Client: The target is the fluorescence recovery protein of Cyanophyceae: MMQVSEITWTETEKEIAQQAFKKAYDREIMALIDYVQDQSDKIAKIEDVWYLHDFLSARRHQIDGKYDYRYSVLLFVFAQLLKEGWLYLEDIQGLEREKVSKISALSRM

The starting antibody Fv, numbered sequentially along each chain, is: VH: QVQLQQSGAELMKPGASVKISCKATGYNIKYAYSEWVKQRPGHGLEWIGEIVPLSDLINYNEKFKGKATFTADTSSNTAYMQLSSLTSEDSAVYYCARTGLDEDNSDYYWGQGTSVTVSS VL: DIKMTQSPSSMYASLGERVTITCKASQDISNKVSWFQQKPGKSPKTLIYRASNLADGVPSRFSGSGSGQDYSLTISSLEYEDMGIYYCLQSSIVPLTFGSGTKLEIK

The predicted pose of the binder on its target:
């Protein structure tokens, strides 16, 4: 039975969360930029160009949907980012112990 | 009901390693924090760290990183702490303790303690 | 790290007296405070968890209160069996930290 309680974020936790969120985003964006640069060097025909376009369109949609900075869902966002390797547990040290434990558990689902 | 049975007292030489066990009954260690605490004579209680087997989450007090190592065997329902490179500073009573993952289960249950004595 | 400032460090009290022990955290710990009693040669015994919840088997003369940074353990009417050392613990932020202890003696 899930316990009914509100998730609260202190001002210190909001600062940590904002920094962690930005760090994960920057890592994913840098990896995407590196990928585009690598694929651009391998373009040989028009089909390669259309493939890259389609890939970027899908990736942008995925990134825009995934990086959702609403406190009500932020534990799930962090769990997904941890699972995908864009976020590290080190980035969220300083959050309440229970939040870190929940993020870690959710990332393994 | 909830009980934590620790391994027996250890007399150790400097530089050796020791492994303390904490066998749980009445709950499944996979779904709990297993806490480790140090108490030297004339000193208070000092938190060493914890392990949560469900998520493989391990939190060390920075003071004990490199000194203590936590493991858990969920099939035997037993948590372990290994202390390495023992010195006289490591002579203490060591406790394991259990608390749950949610606030309704946040009470602590304590093991009986394991005395470790490091002699020259 | 969160510092738990526990006071007094020791005290003498009479049977039947009301005793209050306090812990102040260096920041808000959202009621994530436990209180323990330890008698010589024994492991700690949990009295209170989550600031105000009485642990199973603990006499009702024990109570916990407080919020934010300030927490208290009260024994409403001291009994002989209450002698020992009392510790608070915050479990809100890693590393978990104990107060330095309060030795309670009966005069």
């Amino acid at each position: 039975m899930m316990q009914v309680s509100e998730i609260t974020w202190t001002e210190t936790e909001k600062e940590i969360a904002q920094q962690a969120f930005k760090k994960a985003y920057d890592r994913e964006i840098m990896a995407l930029i590196d990928y585009v640069q690598d694929q651009s060097d391998k373009i040989a025909k028009i089909e390669d160009v259309w493939y890259l376009h389609d890939f970027l369109s899908a990736r942008r949609h995925q990134i825009d949907g995934k990086y959702d900075y609403r406190y009500s869902v932020l534990l799930f966002v962090f769990a997904q980012l941890l699972k995908e390797g864009w976020l590290y547990l080190e980035d969220i040290q300083g959050l309440e112990r229970e939040k870190v434990s929940k993020i870690s558990a959710l990332s393994r689902m | 009901q909830v009980q934590l049975q620790q391994s027996g007292a250890e007399l150790m030489k400097p530089g050796a390693s020791v492994k303390i066990s904490c066998k749980a009954t009445g709950y499944n260690i996979k779904y709990a924090y297993s806490e480790w605490v140090k108490q030297r004579p004339g000193h208070g209680l000092e938190w060493i760290g914890e392990i949560v087997p469900l998520s493989d989450l391990i939190n060390y007090n920075e003071k004990f990183k490199g000194k203590a190592t936590f493991t858990a065997d969920t099939s035997s329902n037993t948590a372990y702490m290994q202390l390495s490179s023992l010195t006289s500073e490591d002579s203490a009573v060591y406790y394991c303790a259990r608390t749950g993952l949610d606030e309704d289960n946040s009470d602590y249950y304590w093991g009986q303690g394991t005395s470790v004595t490091v002699s020259s | 790290d969160i510092k738990m400032t526990q006071s007094p460090s020791s005290m003498y009290a009479s049977l039947g007296e009301r005793v209050t022990i306090t812990c102040k955290a260096s920041q808000d710990i959202s009621n994530k405070v436990s209180w323990f009693q330890q008698k010589p040669g024994k492991s700690p015994k949990t009295l209170i968890y989550r600031a105000s919840n009485l642990a199973d088997g603990v006499p009702s003369r024990f109570s916990g209160s407080g919020s934010g940074q300030d927490y208290s353990l009260t024994i409403s009417s001291l009994e002989y069996e209450d002698m020992g050392i009392y510790y608070c613990l915050q479990s809100s932020i890693v590393p978990l930290t104990f107060g330095s202890g309060t030795k309670l003696e009966i005069k």

Consultant: All structures and binding effects here are predictions from computer-modelled interfaces, not measurements.

Client: The first design combines heavy Ser55→Ile with light Ser91→Asn and Ser92→Asn. Heavy Ser55 rests against target Ser104 and Ala105, light Ser91 grazes target Arg97, and light Ser92 hydrogen-bonds to that arginine, backbone to backbone. Do they favour binding?

Consultant: They disfavour predicted binding. No reliable pose emerges, so the contacts cannot say why. The starting antibody remains the template, the best design so far.

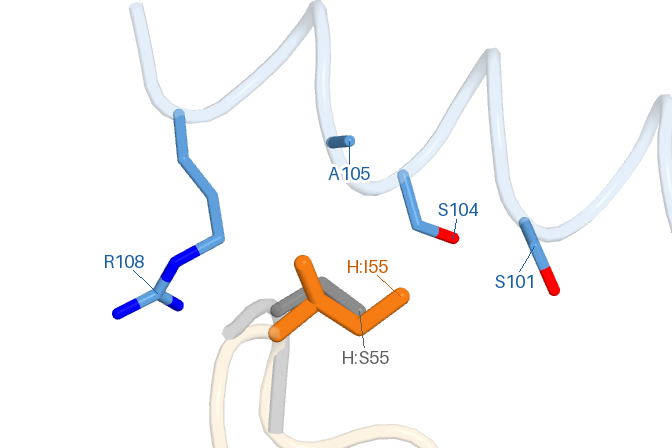
Heavy Ser55→Ile beside target Ser101, Ser104, Ala105 and Arg108, with the old side chain gray, the new one orange and target residues blue. The close-ups each come from a single predicted structure, whose polar contacts are dashed; only those that persist from model to model count as bonds in the text.

Client: Heavy Glu50 forms a salt bridge with target Arg97. Would Glu50→Asn be worth keeping?

Consultant: Not especially; predicted binding barely changes. Asn50 only brushes the arginine, but heavy Tyr108 and the light Ser91 backbone gain hydrogen bonds to it, which may compensate.

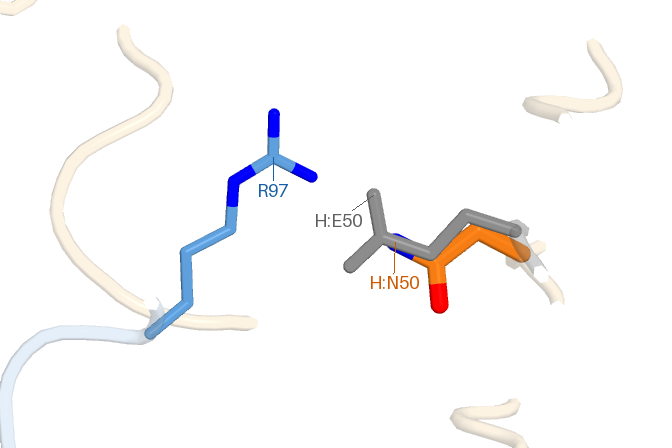
Heavy Glu50→Asn near target Arg97.

Client: Light Lys32, in CDR-L1, pairs with target Glu96 and Glu98. Does Lys32→Ser improve complementarity?

Consultant: No, modelled binding is about the same. The serine makes no lasting contact, so those salt bridges seem to contribute little, perhaps because water competes for the charges.

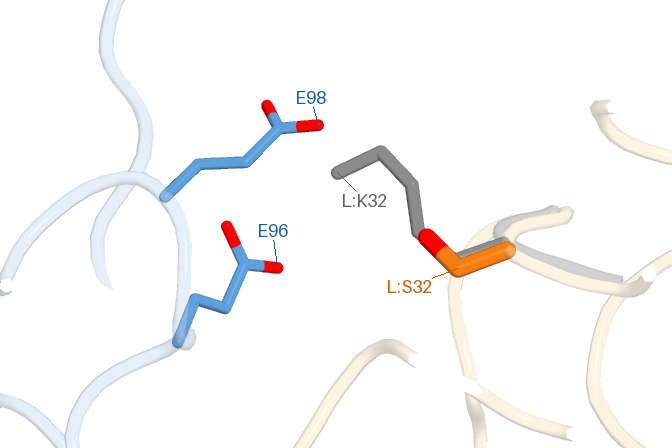
Light Lys32→Ser near target Glu96 and Glu98.

Client: Heavy Leu54, in CDR-H2, skims target Ala105 and Arg108. Any benefit from Leu54→Asp?

Consultant: No predicted benefit, no harm. Backbone hydrogen bonds appear from Asp54 to target Arg108 and from heavy Ser55 to target Ser104, but the new charge finds no salt bridge.

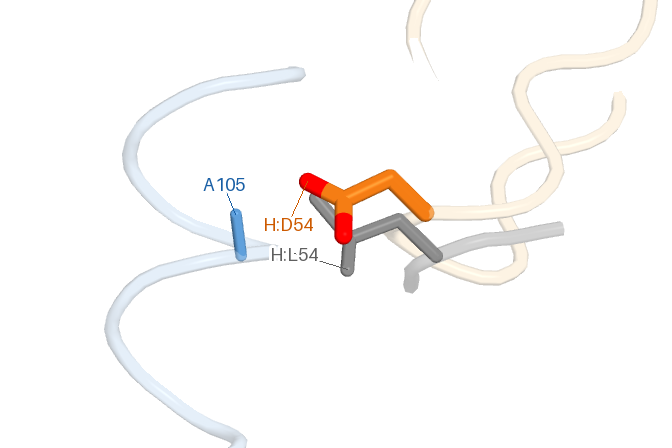
Heavy Leu54→Asp near target Ala105.

Client: Heavy Glu50 pairs with target Arg97, while heavy Asp102 has no steady contact. True or false: Glu50→Ile with Asp102→Glu changes binding very little.

Consultant: False; predicted binding deteriorates, with no dependable pose. Since asparagine is tolerated at 50, the trouble may be a nonpolar group beside the arginine, though the other mutation could contribute.

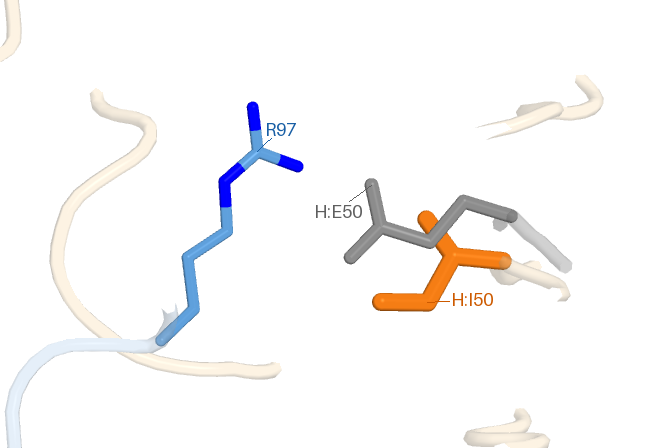
Heavy Glu50→Ile near target Arg97.

Client: Heavy Ser55→Ile returns, with heavy Glu103→Ser and light Ser30→Asn. Ser55 lies against target Ser104 and Ala105; the other two graze target Glu98 and Glu96, respectively. Favourable or unfavourable?

Consultant: Neither, by prediction. Ile55 spreads across target Ser101, Ser104, Ala105 and Arg108, Asn30 hydrogen-bonds to target Glu96, and Ser103 stays marginal. The extra contacts bring no clear gain, so the template stands.

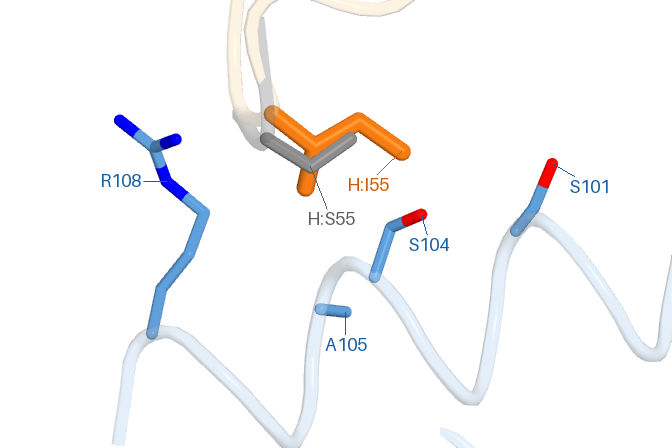
Heavy Ser55→Ile among target Ser101, Ser104, Ala105 and Arg108.

Client: Next is heavy Glu103→Ser with light Ser92→Asn and Ile93→Trp, both in CDR-L3. Glu103 brushes target Glu98, Ser92 bonds to the target Arg97 backbone, and Ile93 skims target Gly94, Leu95 and Glu96. Worth adopting?

Consultant: Yes, predicted binding improves, and all three enter the template. Trp93 packs against target Glu13, Leu95 and Glu96. Asn92 keeps the backbone bond and leans on Glu96, while Ser103 remains peripheral. Heavy Leu54 settles onto target Ala105, and light Lys32 loses its bridge to Glu96. Broader coverage of the target loop plausibly helps, but no mutation is isolated.

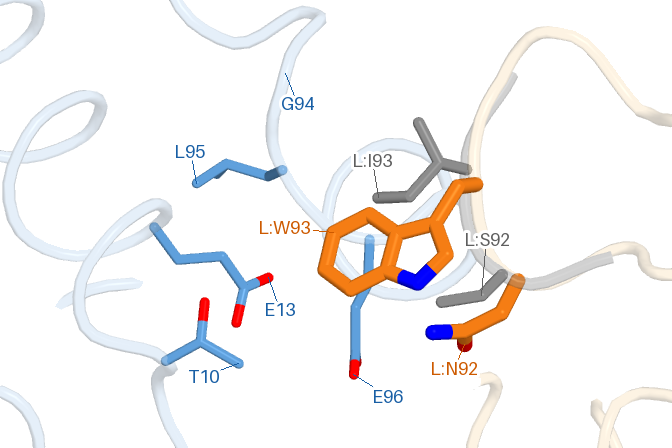
Light Ile93→Trp and Ser92→Asn near target Thr10, Glu13, Gly94, Leu95 and Glu96.

Client: Heavy Glu35 salt-bridges to target Arg97, and light Leu96 packs against it. Does making both glutamine, Glu35→Gln and Leu96→Gln, improve the fit?

Consultant: No, modelled binding worsens and the pose is uncertain. The arginine would lose both a countercharge and a hydrophobic wall; either could matter.

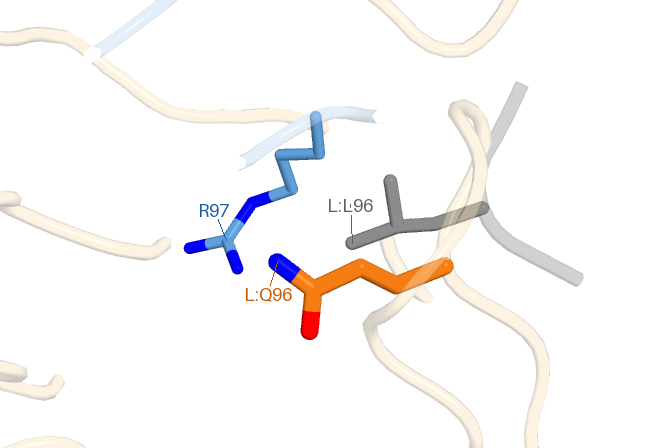
Light Leu96→Gln near target Arg97.

Client: Heavy Ser55 now contacts target Ser104 and Arg108, heavy Leu57 meets target Leu89 and Val100, and light Trp93 covers target Glu13, Leu95 and Glu96. Any benefit from Ser55→Gln, Leu57→Lys and Trp93→Tyr together?

Consultant: None. They are a large predicted liability, with no credible pose. A charged lysine facing nonpolar residues is one suspect, and the smaller ring at 93 another.

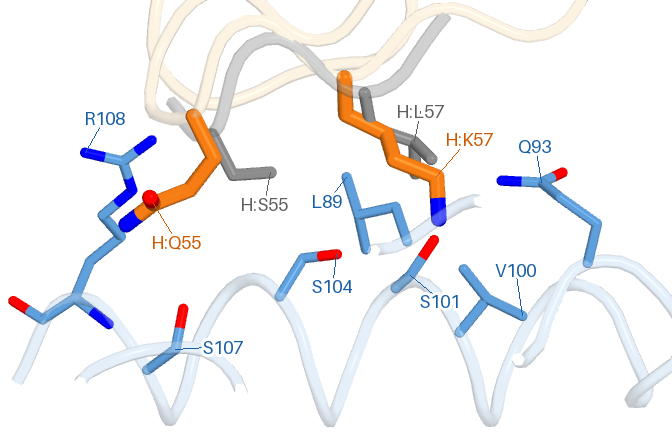
Heavy Ser55→Gln and Leu57→Lys laid onto the template's pose, near target Leu89, Gln93, Val100, Ser101, Ser104, Ser107 and Arg108.

Client: Heavy Tyr33, in CDR-H1, lies along target Arg97 and hydrogen-bonds to target Ser101; heavy Leu57 touches target Leu89 and Val100. True or false: Tyr33→Phe with Leu57→Arg makes little difference.

Consultant: False; predicted binding falls sharply, and no pose is trustworthy. The ring loses its hydroxyl, and a charge again lands on a nonpolar patch, probably at a cost.

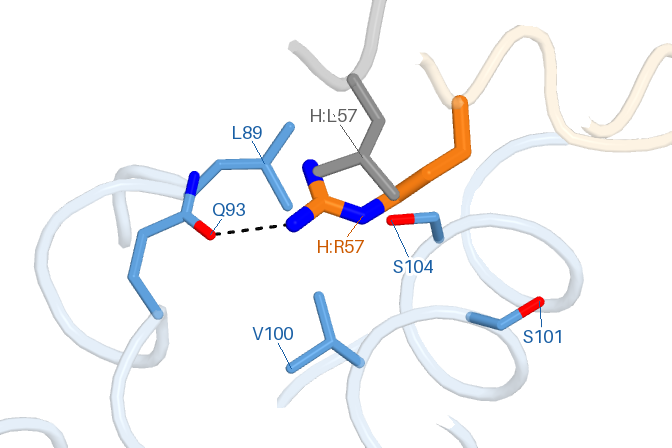
Heavy Leu57→Arg near target Leu89, Gln93, Val100, Ser101 and Ser104.

Client: Now pair heavy Tyr33→Phe, at the same Arg97 and Ser101 site, with heavy Ser103→Gln, where serine grazes target Glu98. Does that favour binding?

Consultant: It disfavours predicted binding. Phe33 packs against both target residues but cannot hydrogen-bond to Ser101, a plausible cause since Gln103 stays marginal. A new light Ser91 backbone bond to Arg97 does not make up for the loss. The decline is milder than the last, suggesting Arg57 adds its own penalty.

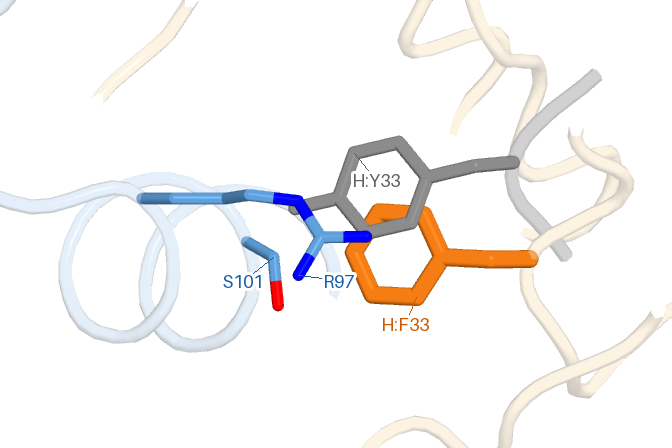
Heavy Tyr33→Phe beside target Arg97 and Ser101.

Client: Heavy Leu54 currently packs against target Ala105 and Arg108, its backbone bonding to the latter. Would Leu54→Val be worth keeping alongside heavy Tyr33→Glu, which replaces the ring on target Arg97?

Consultant: No, predicted binding declines steeply, leaving no convincing pose. An opposite charge may be no substitute for a flat ring against the arginine, though the branched valine could also hurt.

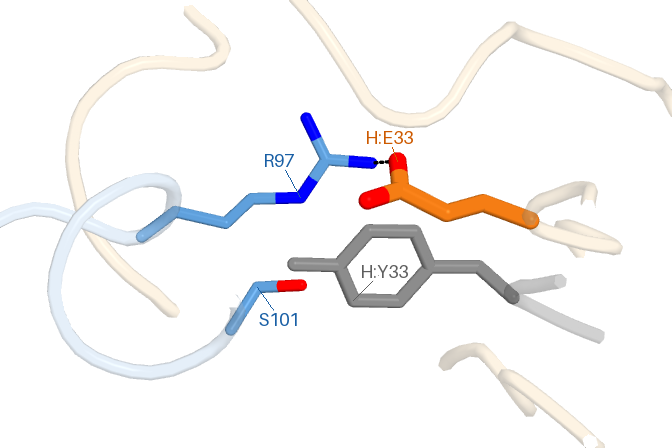
Heavy Tyr33→Glu near target Arg97 and Ser101.

Client: Does heavy Leu54→Gly alone, removing the side chain against target Ala105 and Arg108, improve complementarity?

Consultant: Yes, modelled binding improves, and this becomes the template. Gly54 hardly reaches Arg108, heavy Ser55 stops packing on target Ser104, and the light Ser91 backbone bonds to target Arg97. Those contacts do not readily explain the gain; glycine may let CDR-H2 bend more comfortably.

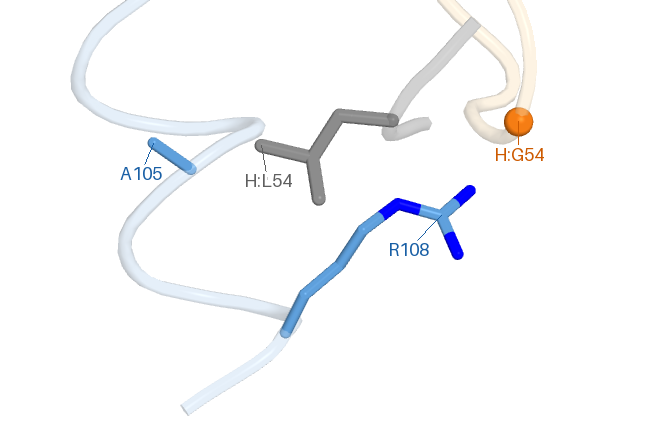
Heavy Leu54→Gly near target Ala105 and Arg108.

Client: Heavy Leu57 now rests on target Leu89 and Ser101, and heavy Ser103 skims target Glu98. Any benefit from Leu57→Thr with Ser103→Ala?

Consultant: None; the pair is predicted to be much worse, without a reliable pose. Since 103 is peripheral, I suspect the shorter, more polar threonine.

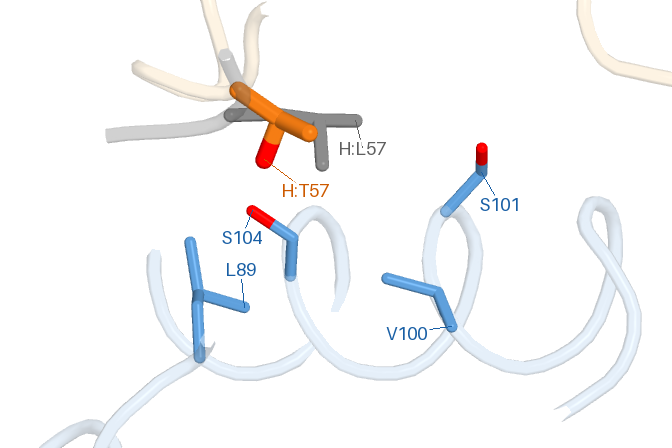
Heavy Leu57→Thr near target Leu89, Val100, Ser101 and Ser104.

Client: Heavy Tyr33 packs against target Arg97, and heavy Tyr108 just reaches it. True or false: Tyr33→Arg with Tyr108→Arg changes little.

Consultant: False; predicted binding deteriorates greatly. Both new arginines sit close to Arg97 and probably repel it. Arg33 still packs there and bonds to target Ser101, and heavy Asn59 gains a bond to target Gln93, but light Ser91 and Asn92 lose hydrogen bonds to target Arg97 and Glu96.

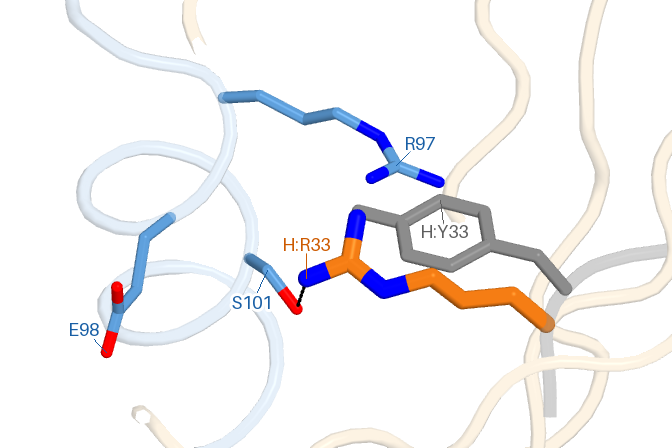
Heavy Tyr33→Arg near target Arg97, Glu98 and Ser101.

Client: Comment on heavy Tyr33→Asp, Glu50→Trp and Gly54→Ile. Tyr33 and Glu50 engage target Arg97, and Gly54 grazes target Arg108.

Consultant: They strongly disfavour predicted binding, and no pose is dependable. Losing the ring, crowding the arginine with tryptophan and stiffening the loop could each contribute.

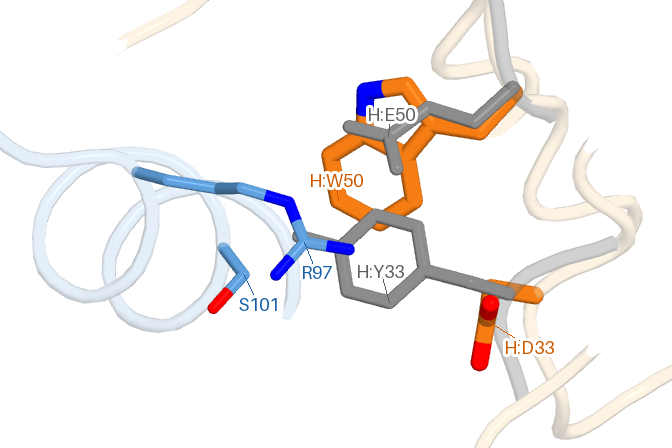
Heavy Glu50→Trp and Tyr33→Asp laid onto the template's pose, near target Arg97 and Ser101.

Client: Light Ser91 hydrogen-bonds to target Arg97 through its backbone. Would Ser91→Asp be worth adopting?

Consultant: Not especially; computed binding hardly moves. Asp91 keeps that bond and adds a salt bridge, but with heavy Glu35 and Glu50 already present, another acid may only repay the cost of shedding its water.

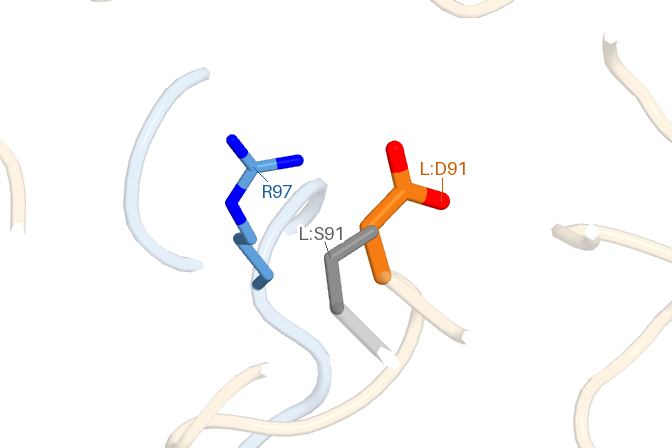
Light Ser91→Asp beside target Arg97.

Client: Heavy Ser55 now only brushes target Ser104 and Arg108, while heavy Leu57 contacts target Leu89 and Ser101. Do Ser55→Ile and Leu57→Ile improve the fit?

Consultant: Yes, predicted binding improves, and both are kept. Ile55 packs against target Ser101, Ala105 and Arg108, with a backbone bond to Ser104, against which Ile57 now rests. They seem to cover the helix well together. Earlier Ile55 designs show no gain, so its value may depend on Gly54 or Ile57.

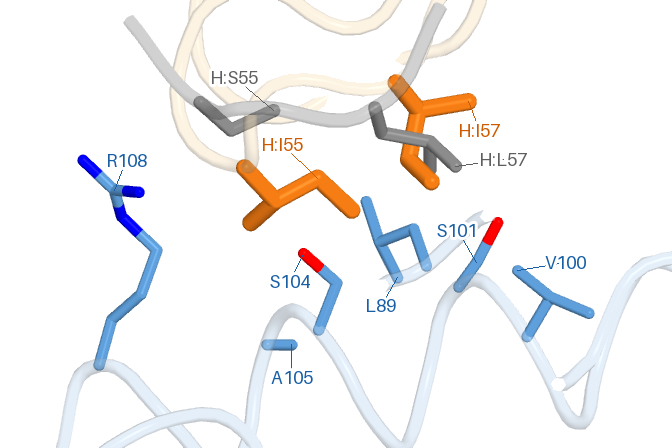
Heavy Ser55→Ile and Leu57→Ile near target Leu89, Val100, Ser101, Ser104, Ala105 and Arg108.

Client: Which design is best overall?

Consultant: That last one: VH: QVQLQQSGAELMKPGASVKISCKATGYNIKYAYSEWVKQRPGHGLEWIGEIVPGIDIINYNEKFKGKATFTADTSSNTAYMQLSSLTSEDSAVYYCARTGLDSDNSDYYWGQGTSVTVSS VL: DIKMTQSPSSMYASLGERVTITCKASQDISNKVSWFQQKPGKSPKTLIYRASNLADGVPSRFSGSGSGQDYSLTISSLEYEDMGIYYCLQSNWVPLTFGSGTKLEIK

It carries heavy Leu54→Gly, Ser55→Ile, Leu57→Ile and Glu103→Ser, plus light Ser92→Asn and Ile93→Trp. It is predicted to bind far better than the starting antibody, with moderate confidence in the interface.

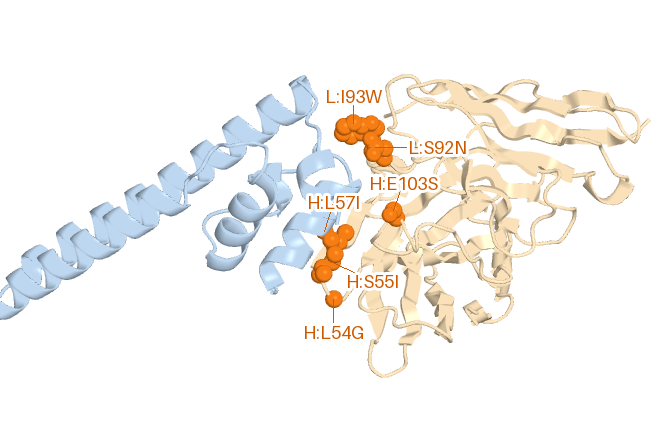
The final complex, target pale blue and binder pale orange, with side chains that differ from the start as orange spheres.

Client: What does this target want from a binder?

Consultant: The predictions favour enclosing target Arg97 with tyrosine at heavy 33, acids at heavy 35 and 50, and nonpolar light Val94 and Leu96. Heavy 50 also tolerates asparagine, and an extra acid at light 91 adds little.

Along the target helix from Ser101 to Arg108, they favour glycine at heavy 54 and isoleucines at 55 and 57, with heavy Asp56 pairing with Arg108. By the target loop at Leu95 and Glu96, they favour light Asn92 and a broad tryptophan at light 93. The charge of light Lys32 appears dispensable.

Judging from designs with combined mutations, avoid positive charges beside target Arg97, replacing heavy Tyr33, bulky nonpolar groups at heavy 50, and charged or polar side chains at heavy 57.